A proline in a loop of the pyruvoyl-dependent arginine decarboxylase AaxB marks this bacterial target's site, with an arginine-bearing helix and a short strand nearby. A 90-residue minibinder meets it with four strands. All structures and outcomes here come from computation, not experiment.

Target sequence: MLPTPKSYTLVAAAAEGEKELTAFDRALLLAGIGNVNLVRVSSILPPGAEYREKLNIPPGSLVPIAYGSLSSTEPGALIAAAVAVGVGPDAGSFGVIMEFSGFCSQEEAEREVREMVIEAFRYREMPLKEIKVVGVEHRVVRCGCVFAAVPLWY

Starting binder: EENLTIKDLFDKLSDHPDKTVYIWYDAKDKDGDKVAYQLLYKNGKLYLSRIDKDGVSMSMGDSDGSSSSDVTIDNDVLKALLKIIKEKLQ

Backbone model:
Amino acid sequence: MLPTPKSYTLVAAAAEGEKELTAFDRALLLAGIGNVNLVRVSSILPPGAEYREKLNIPPGSLVPIAYGSLSSTEPGALIAAAVAVGVGPDAGSFGVIMEFSGFCSQEEAEREVREMVIEAFRYREMPLKEIKVVGVEHRVVRCGCVFAAVPLWY
Amino acid sequence: EENLTIKDLFDKLSDHPDKTVYIWYDAKDKDGDKVAYQLLYKNGKLYLSRIDKDGVSMSMGDSDGSSSSDVTIDNDVLKALLKIIKEKLQ
Repeated sequence: MLPTPKSYTLVAAAAEGEKELTAFDRALLLAGIGNVNLVRVSSILPPGAEYREKLNIPPGSLVPIAYGSLSSTEPGALIAAAVAVGVGPDAGSFGVIMEFSGFCSQEEAEREVREMVIEAFRYREMPLKEIKVVGVEHRVVRCGCVFAAVPLWY
Repeated sequence: EENLTIKDLFDKLSDHPDKTVYIWYDAKDKDGDKVAYQLLYKNGKLYLSRIDKDGVSMSMGDSDGSSSSDVTIDNDVLKALLKIIKEKLQ
């Protein structure tokens, strides 16, 4: 049974690699979470989770994380990924995490994911106080990957 | 008609402390850009958020007399919100 995380951050990075998986691995390294295992969660920020600019995660840890990612081998393609976290006024309430990736600019990806958070709060009829957004874009050279994520930690 | 404040919305809602009222109101600013207003009244507390392309700002109030700072919202929006509140409280 996984304990409920108490902290989170937002990261994004892009990389080239020789293959899609190694481009992804390198993007994780540049995002500061390349030496851990990702355990994907969907859209809910745990109640009371506090934002931190950096998480101190031991190598080899299992990290609960929401992320968007896209790889492409099409030279010249513009790819982007973004994540957003929406929170309300009650710090003890849960928040919402959204991710987006696509063949678009960073600005477009960030706009998409921001709108997704707004929509999610509307459907839940939850008061929205703040949205944090992080994204990245990359113009593919040979094999590129964009990655954006909300890692959670204890 | 008259210049409304967020306090006028809260005063109307506070007559009904056991009700929950939720309003999503889509608008445009003077430049034509999208602006949304979200109002939630629940458990005697009022949350009013203005959401635009640059961010989110929120005003809060409750029955204990605590409130956020005086945030000025367009009077036309306040009038529209008050009208919807009255309809939902019927």

Each step alters the reference, the best design so far.

Problem: Is L40V+G61V predicted to weaken binding?

Solution: No, stronger binding is predicted, and both changes are kept. Binder Val40 rests on target Pro127 as leucine does, while position 61 makes no lasting contact either way. The contacts do not explain the gain.

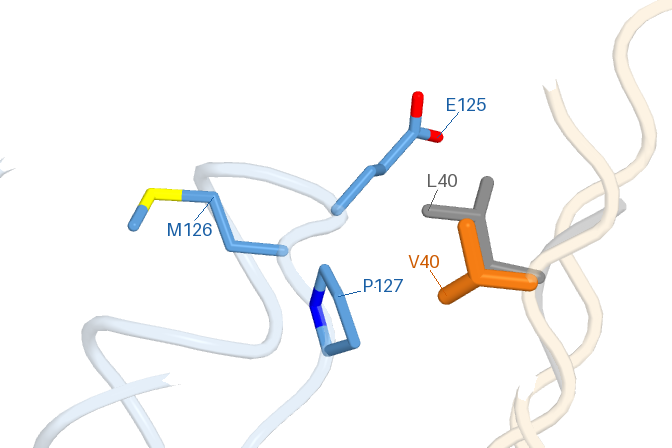
L40V beside target Glu125, Met126 and Pro127, with the old side chain gray, the new one orange and target residues blue. Dashes in these pictures mark polar contacts in a single prediction; some don't hold up in repeat predictions, and the text doesn't count them.

Problem: Does W24D+Q38I undermine the reference's modelled binding?

Solution: Yes, and the reference stays. Binder Asp24 forms a salt bridge with target Arg122 but loses tryptophan's packing on Ile118. Binder Ile38 only grazes the target, without glutamine's hydrogen bonds to the Met126 and Leu128 backbone. Either change could be responsible.

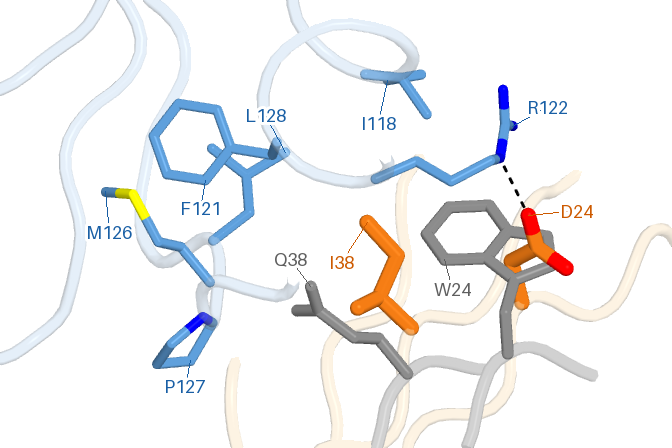
W24D+Q38I with target Ile118, Arg122, Met126 and Leu128.

Problem: Is binding predicted to improve with Q38I+S49D?

Solution: No, it is predicted to be far worse. Binder position 38 loses its contacts, while Asp49 keeps serine's hydrogen bond to the target Leu128 backbone and packs against that residue. Burying a charge there may be costly, but neither change is tested alone.

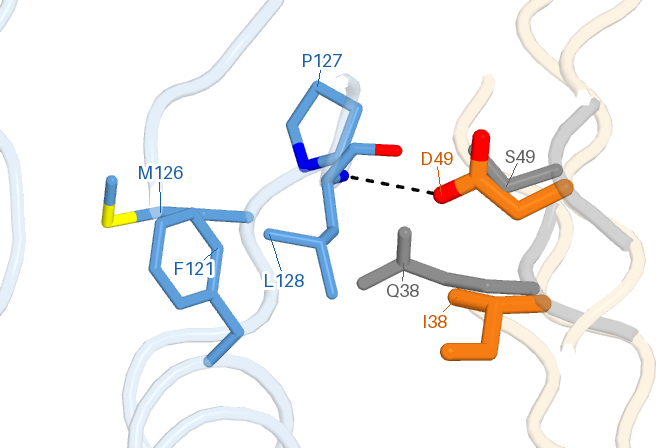
Q38I+S49D near target Met126, Pro127 and Leu128.

Problem: Where does Y22W+D52E land relative to the reference?

Solution: Below it, in the prediction. Binder Trp22 packs against target Arg122 as well as Glu125. Binder Glu52 brushes target Arg114, with which binder Lys53 gains a backbone hydrogen bond. These added contacts leave the decline unexplained.

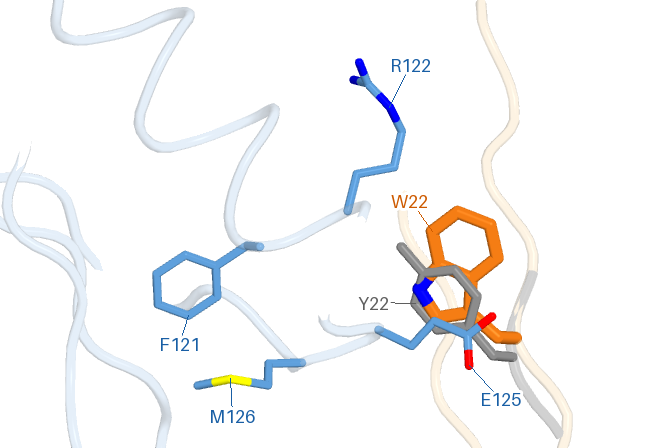
Y22W beside target Arg122 and Glu125.

Problem: Is Q38L+V40L expected to increase affinity?

Solution: No, a large decrease is expected. Binder Leu38 skims target Met126 and Leu128 without hydrogen bonding, and the restored Leu40 still meets target Pro127. Two leucines side by side may fit poorly against this loop.

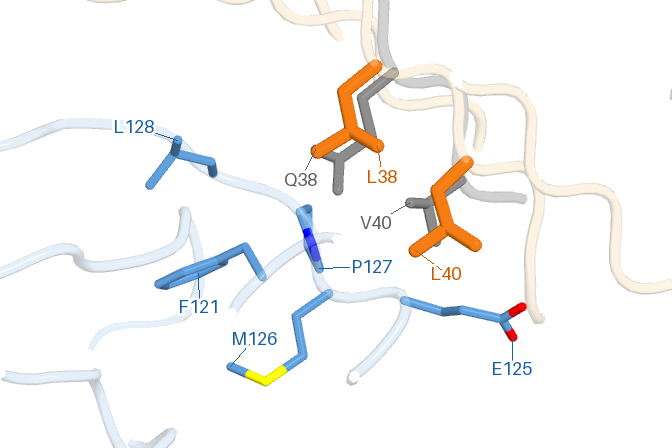
Q38L+V40L with target Met126, Pro127 and Leu128.

Problem: How is G55A+M58Q predicted to affect complex formation?

Solution: Hardly at all, so the reference stays. Binder Ala55 gains a backbone hydrogen bond to target Arg114. Binder Gln58 still contacts target Pro89 and Lys129, but trades packing on Pro127 for a hydrogen bond to the Leu128 backbone. Gains and losses may cancel.

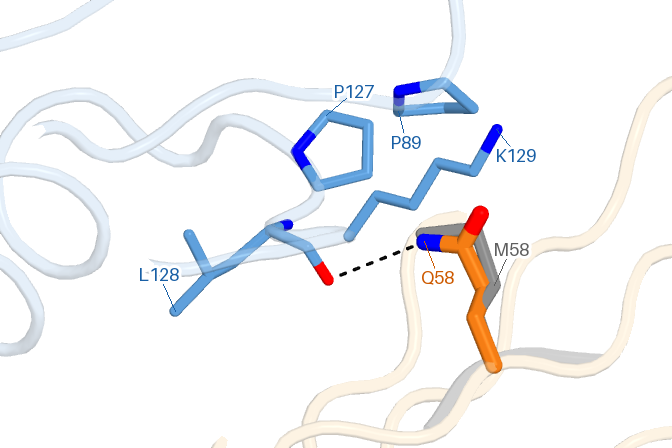
M58Q among target Pro89, Pro127, Leu128 and Lys129.

Problem: Is Q38A predicted to make this a weaker binder?

Solution: No, a stronger one is predicted, and it becomes the reference. Binder Ala38 gives up the hydrogen bonds to target Met126 and Leu128 and the packing on Pro127, so these are dispensable. Perhaps a small side chain lets the loop settle better than glutamine, isoleucine or leucine does.

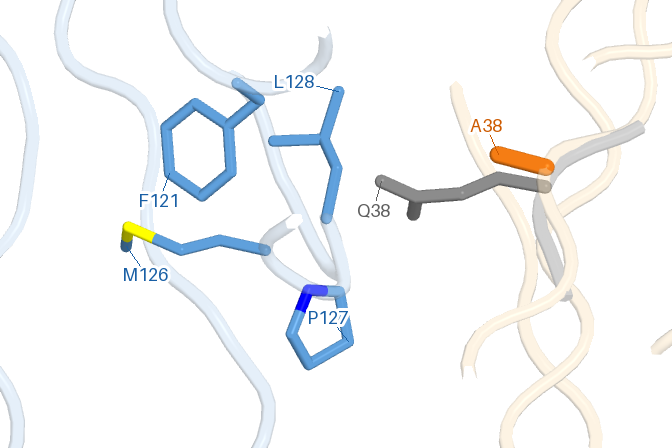
Q38A near target Met126, Pro127 and Leu128.

Problem: Does Y22I+I51V undermine what the reference does well?

Solution: Yes, severely, according to the prediction. Binder Tyr22 lies against target Arg122 and Glu125, whereas isoleucine reaches only Glu125. Binder Val51 still meets target Ile118. The lost arginine contact is the likelier cause, though this pair cannot establish that.

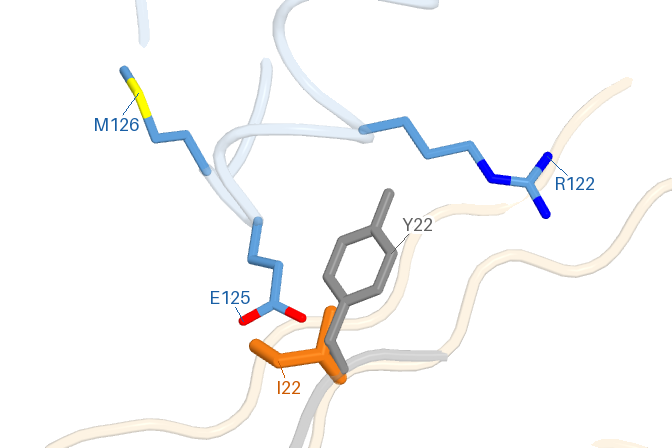
Y22I beside target Arg122, Glu125 and Met126.

Problem: Is the target predicted to be bound better with V40T?

Solution: No, about the same, and valine stays. Binder Thr40 has a similar branched shape and also sits on target Pro127, suggesting that this contact tolerates a hydroxyl group.

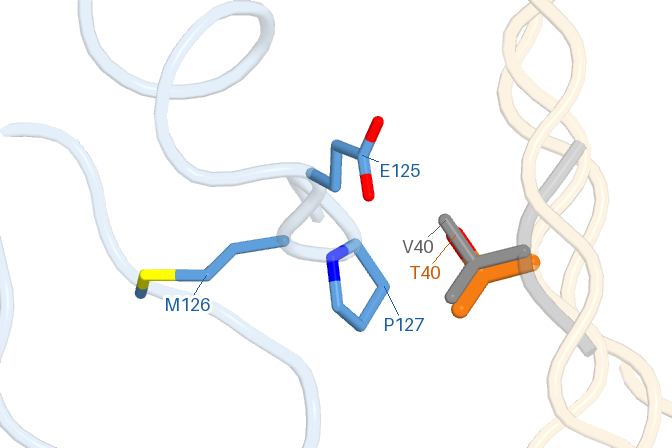
V40T next to target Glu125, Met126 and Pro127.

Problem: Where does Y22I alone land relative to the reference?

Solution: Far below it, as computed. Binder position 22 again loses target Arg122, and a new salt bridge from binder Asp26 to that arginine does not compensate. Tyrosine's flat ring probably covers the long arginine side chain in a way isoleucine cannot.

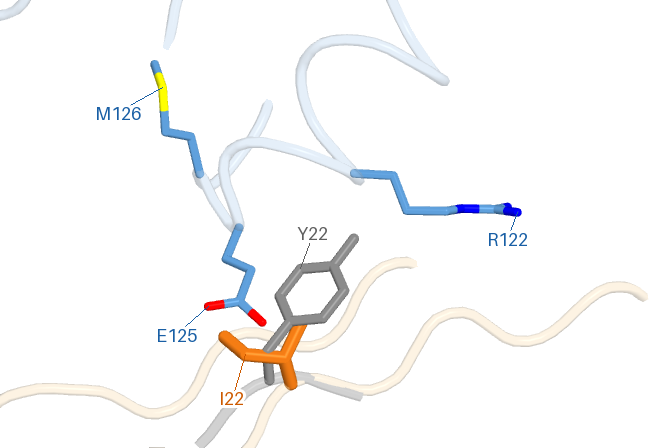
Y22I with target Arg122, Glu125 and Met126.

Problem: Is A36I+G55L expected to raise affinity?

Solution: Yes, an increase is expected, and both changes carry forward. Binder position 36 still has no stable contact, and Leu55, like glycine, only brushes target Arg114. The contacts offer no explanation, although both new residues generally suit strands better and might steady the binder's sheet.

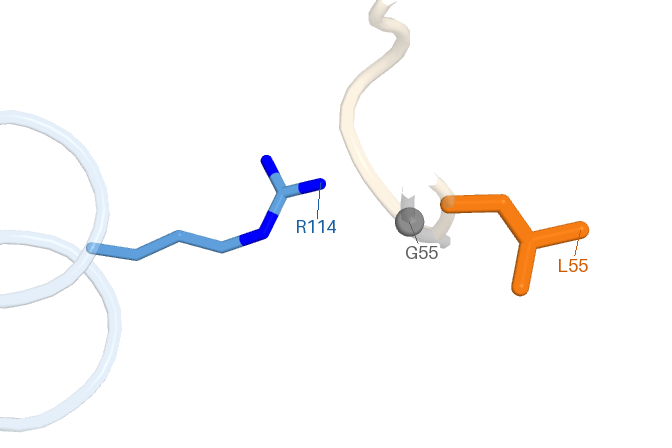
G55L near target Arg114.

Problem: What does Y22W+M58Y do to complex formation?

Solution: It is predicted to disfavor it. Binder Trp22 retains target Arg122 and Glu125, while binder Tyr58 keeps target Pro89 and Lys129 but loses Pro127. A rigid ring may fit less well than flexible methionine, though tryptophan could share the blame.

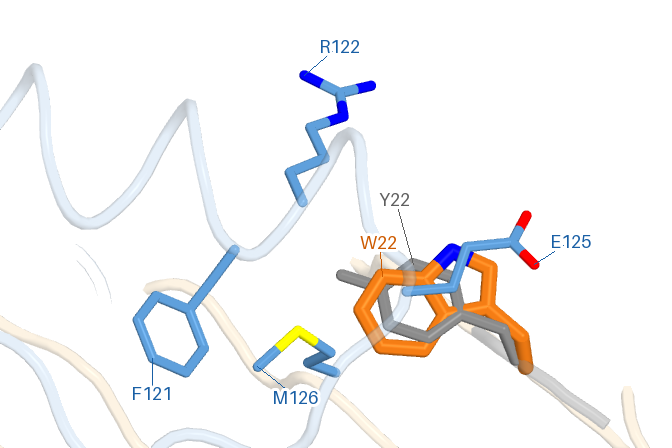
Y22W with target Phe121, Arg122 and Glu125.

Problem: Is Y47F+K53R predicted to weaken binding?

Solution: No, predicted binding is essentially unchanged, and the reference stays. Binder Phe47 covers target Pro89 and Pro127 as tyrosine does, suggesting that the ring matters more than the hydroxyl. Binder Arg53 preserves the backbone hydrogen bond to target Arg114.

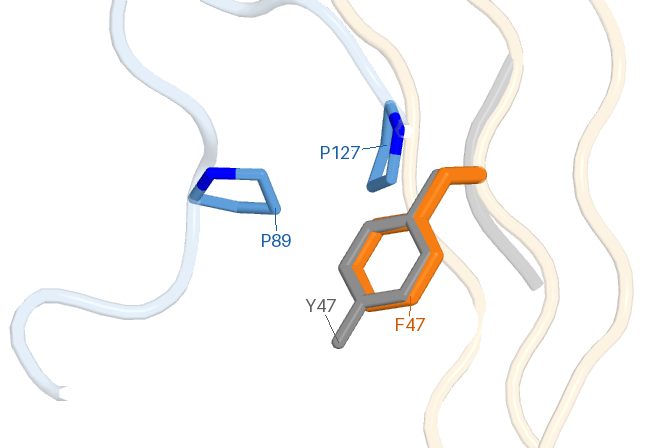
Y47F beside target Pro89 and Pro127.

Problem: Does D52L undermine the reference's modelled binding?

Solution: Yes, it does. In this reference, binder Asp52 makes a backbone hydrogen bond to target Arg114. Leucine loses it, although binder Asp54 now leans on that arginine. Aspartate may help hold the binder's loop in a suitable shape.

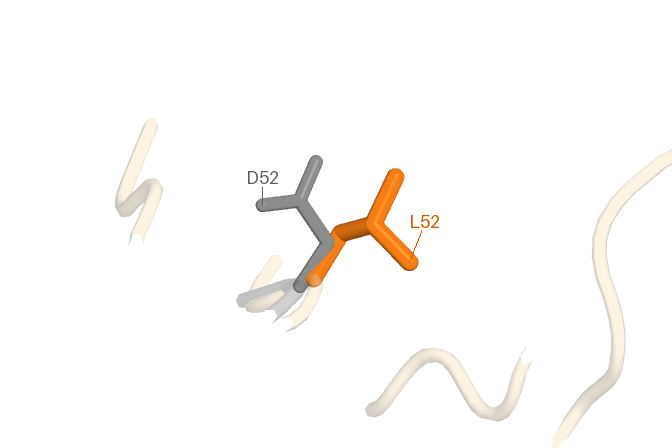
D52L, with no target residue close enough to be drawn.

Problem: Is binding predicted to be better with D52E+V56E?

Solution: No, far worse binding is predicted. Binder Glu52 loses the backbone bond to target Arg114. Binder Glu56 forms a salt bridge with that arginine but abandons valine's packing on target Leu128, Lys129 and Ile131. A charge probably suits this largely nonpolar patch poorly, though both changes may contribute.

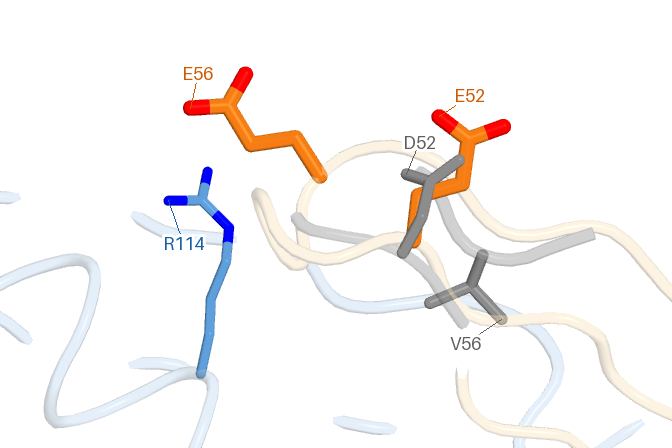
D52E+V56E near target Arg114, with the old binder laid onto the new pose.

Problem: Where does V56F land relative to the reference?

Solution: Far below it, in the prediction. Binder Phe56 keeps target Leu128, Lys129 and Ile131 and adds Glu130, so lost contacts are not the explanation. The ring may be too bulky for a space that suits valine.

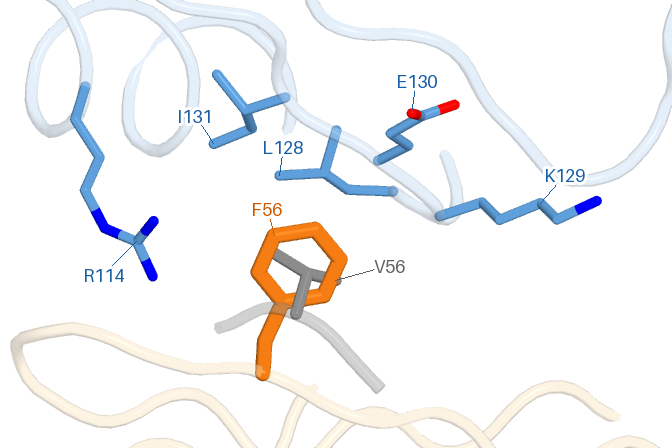
V56F among target Leu128, Lys129, Glu130 and Ile131.

The best design carries A36I+Q38A+L40V+G55L+G61V. It is predicted to bind far better than the start, with a confidently modelled interface.

Final binder: EENLTIKDLFDKLSDHPDKTVYIWYDAKDKDGDKVIYALVYKNGKLYLSRIDKDLVSMSMVDSDGSSSSDVTIDNDVLKALLKIIKEKLQ

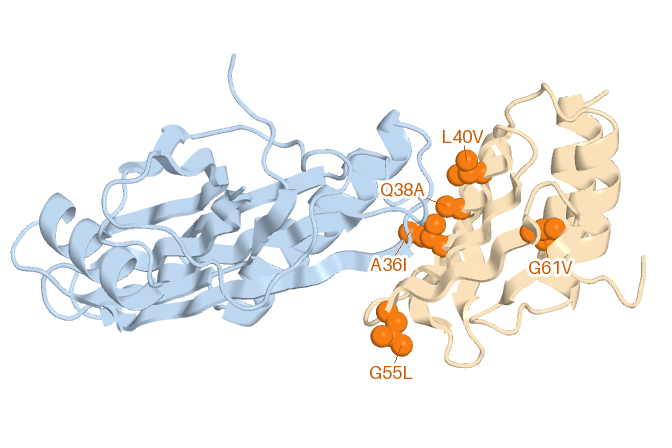
The final complex, with the target pale blue, the binder pale orange and side chains that differ from the start as orange spheres.

The predictions favor aromatic binder residues against the target's helix: Tyr22 on Arg122 and nearby Glu125, and Trp24 on Ile118 and Arg122, with binder Ile51 also meeting Ile118. Around target Pro127 and Pro89, they accept valine or threonine at binder position 40, tyrosine or phenylalanine at 47, and a flexible side chain such as methionine at 58. Compact binder Val56 suits target Leu128, Lys129 and Ile131. Binder Ser49 hydrogen bonds to the target's backbone, while the binder's loop at Asp52 and Lys53 holds target Arg114.

The predictions also favor a small alanine at binder position 38, and Ile36 together with Leu55, although these make little or no contact. They disfavor isoleucine at 22, leucine at 52 and phenylalanine at 56. On the weaker evidence of paired changes, they also argue against tryptophan at 22, bulky aliphatic residues at 38, and acidic residues at 24, 49 or 56.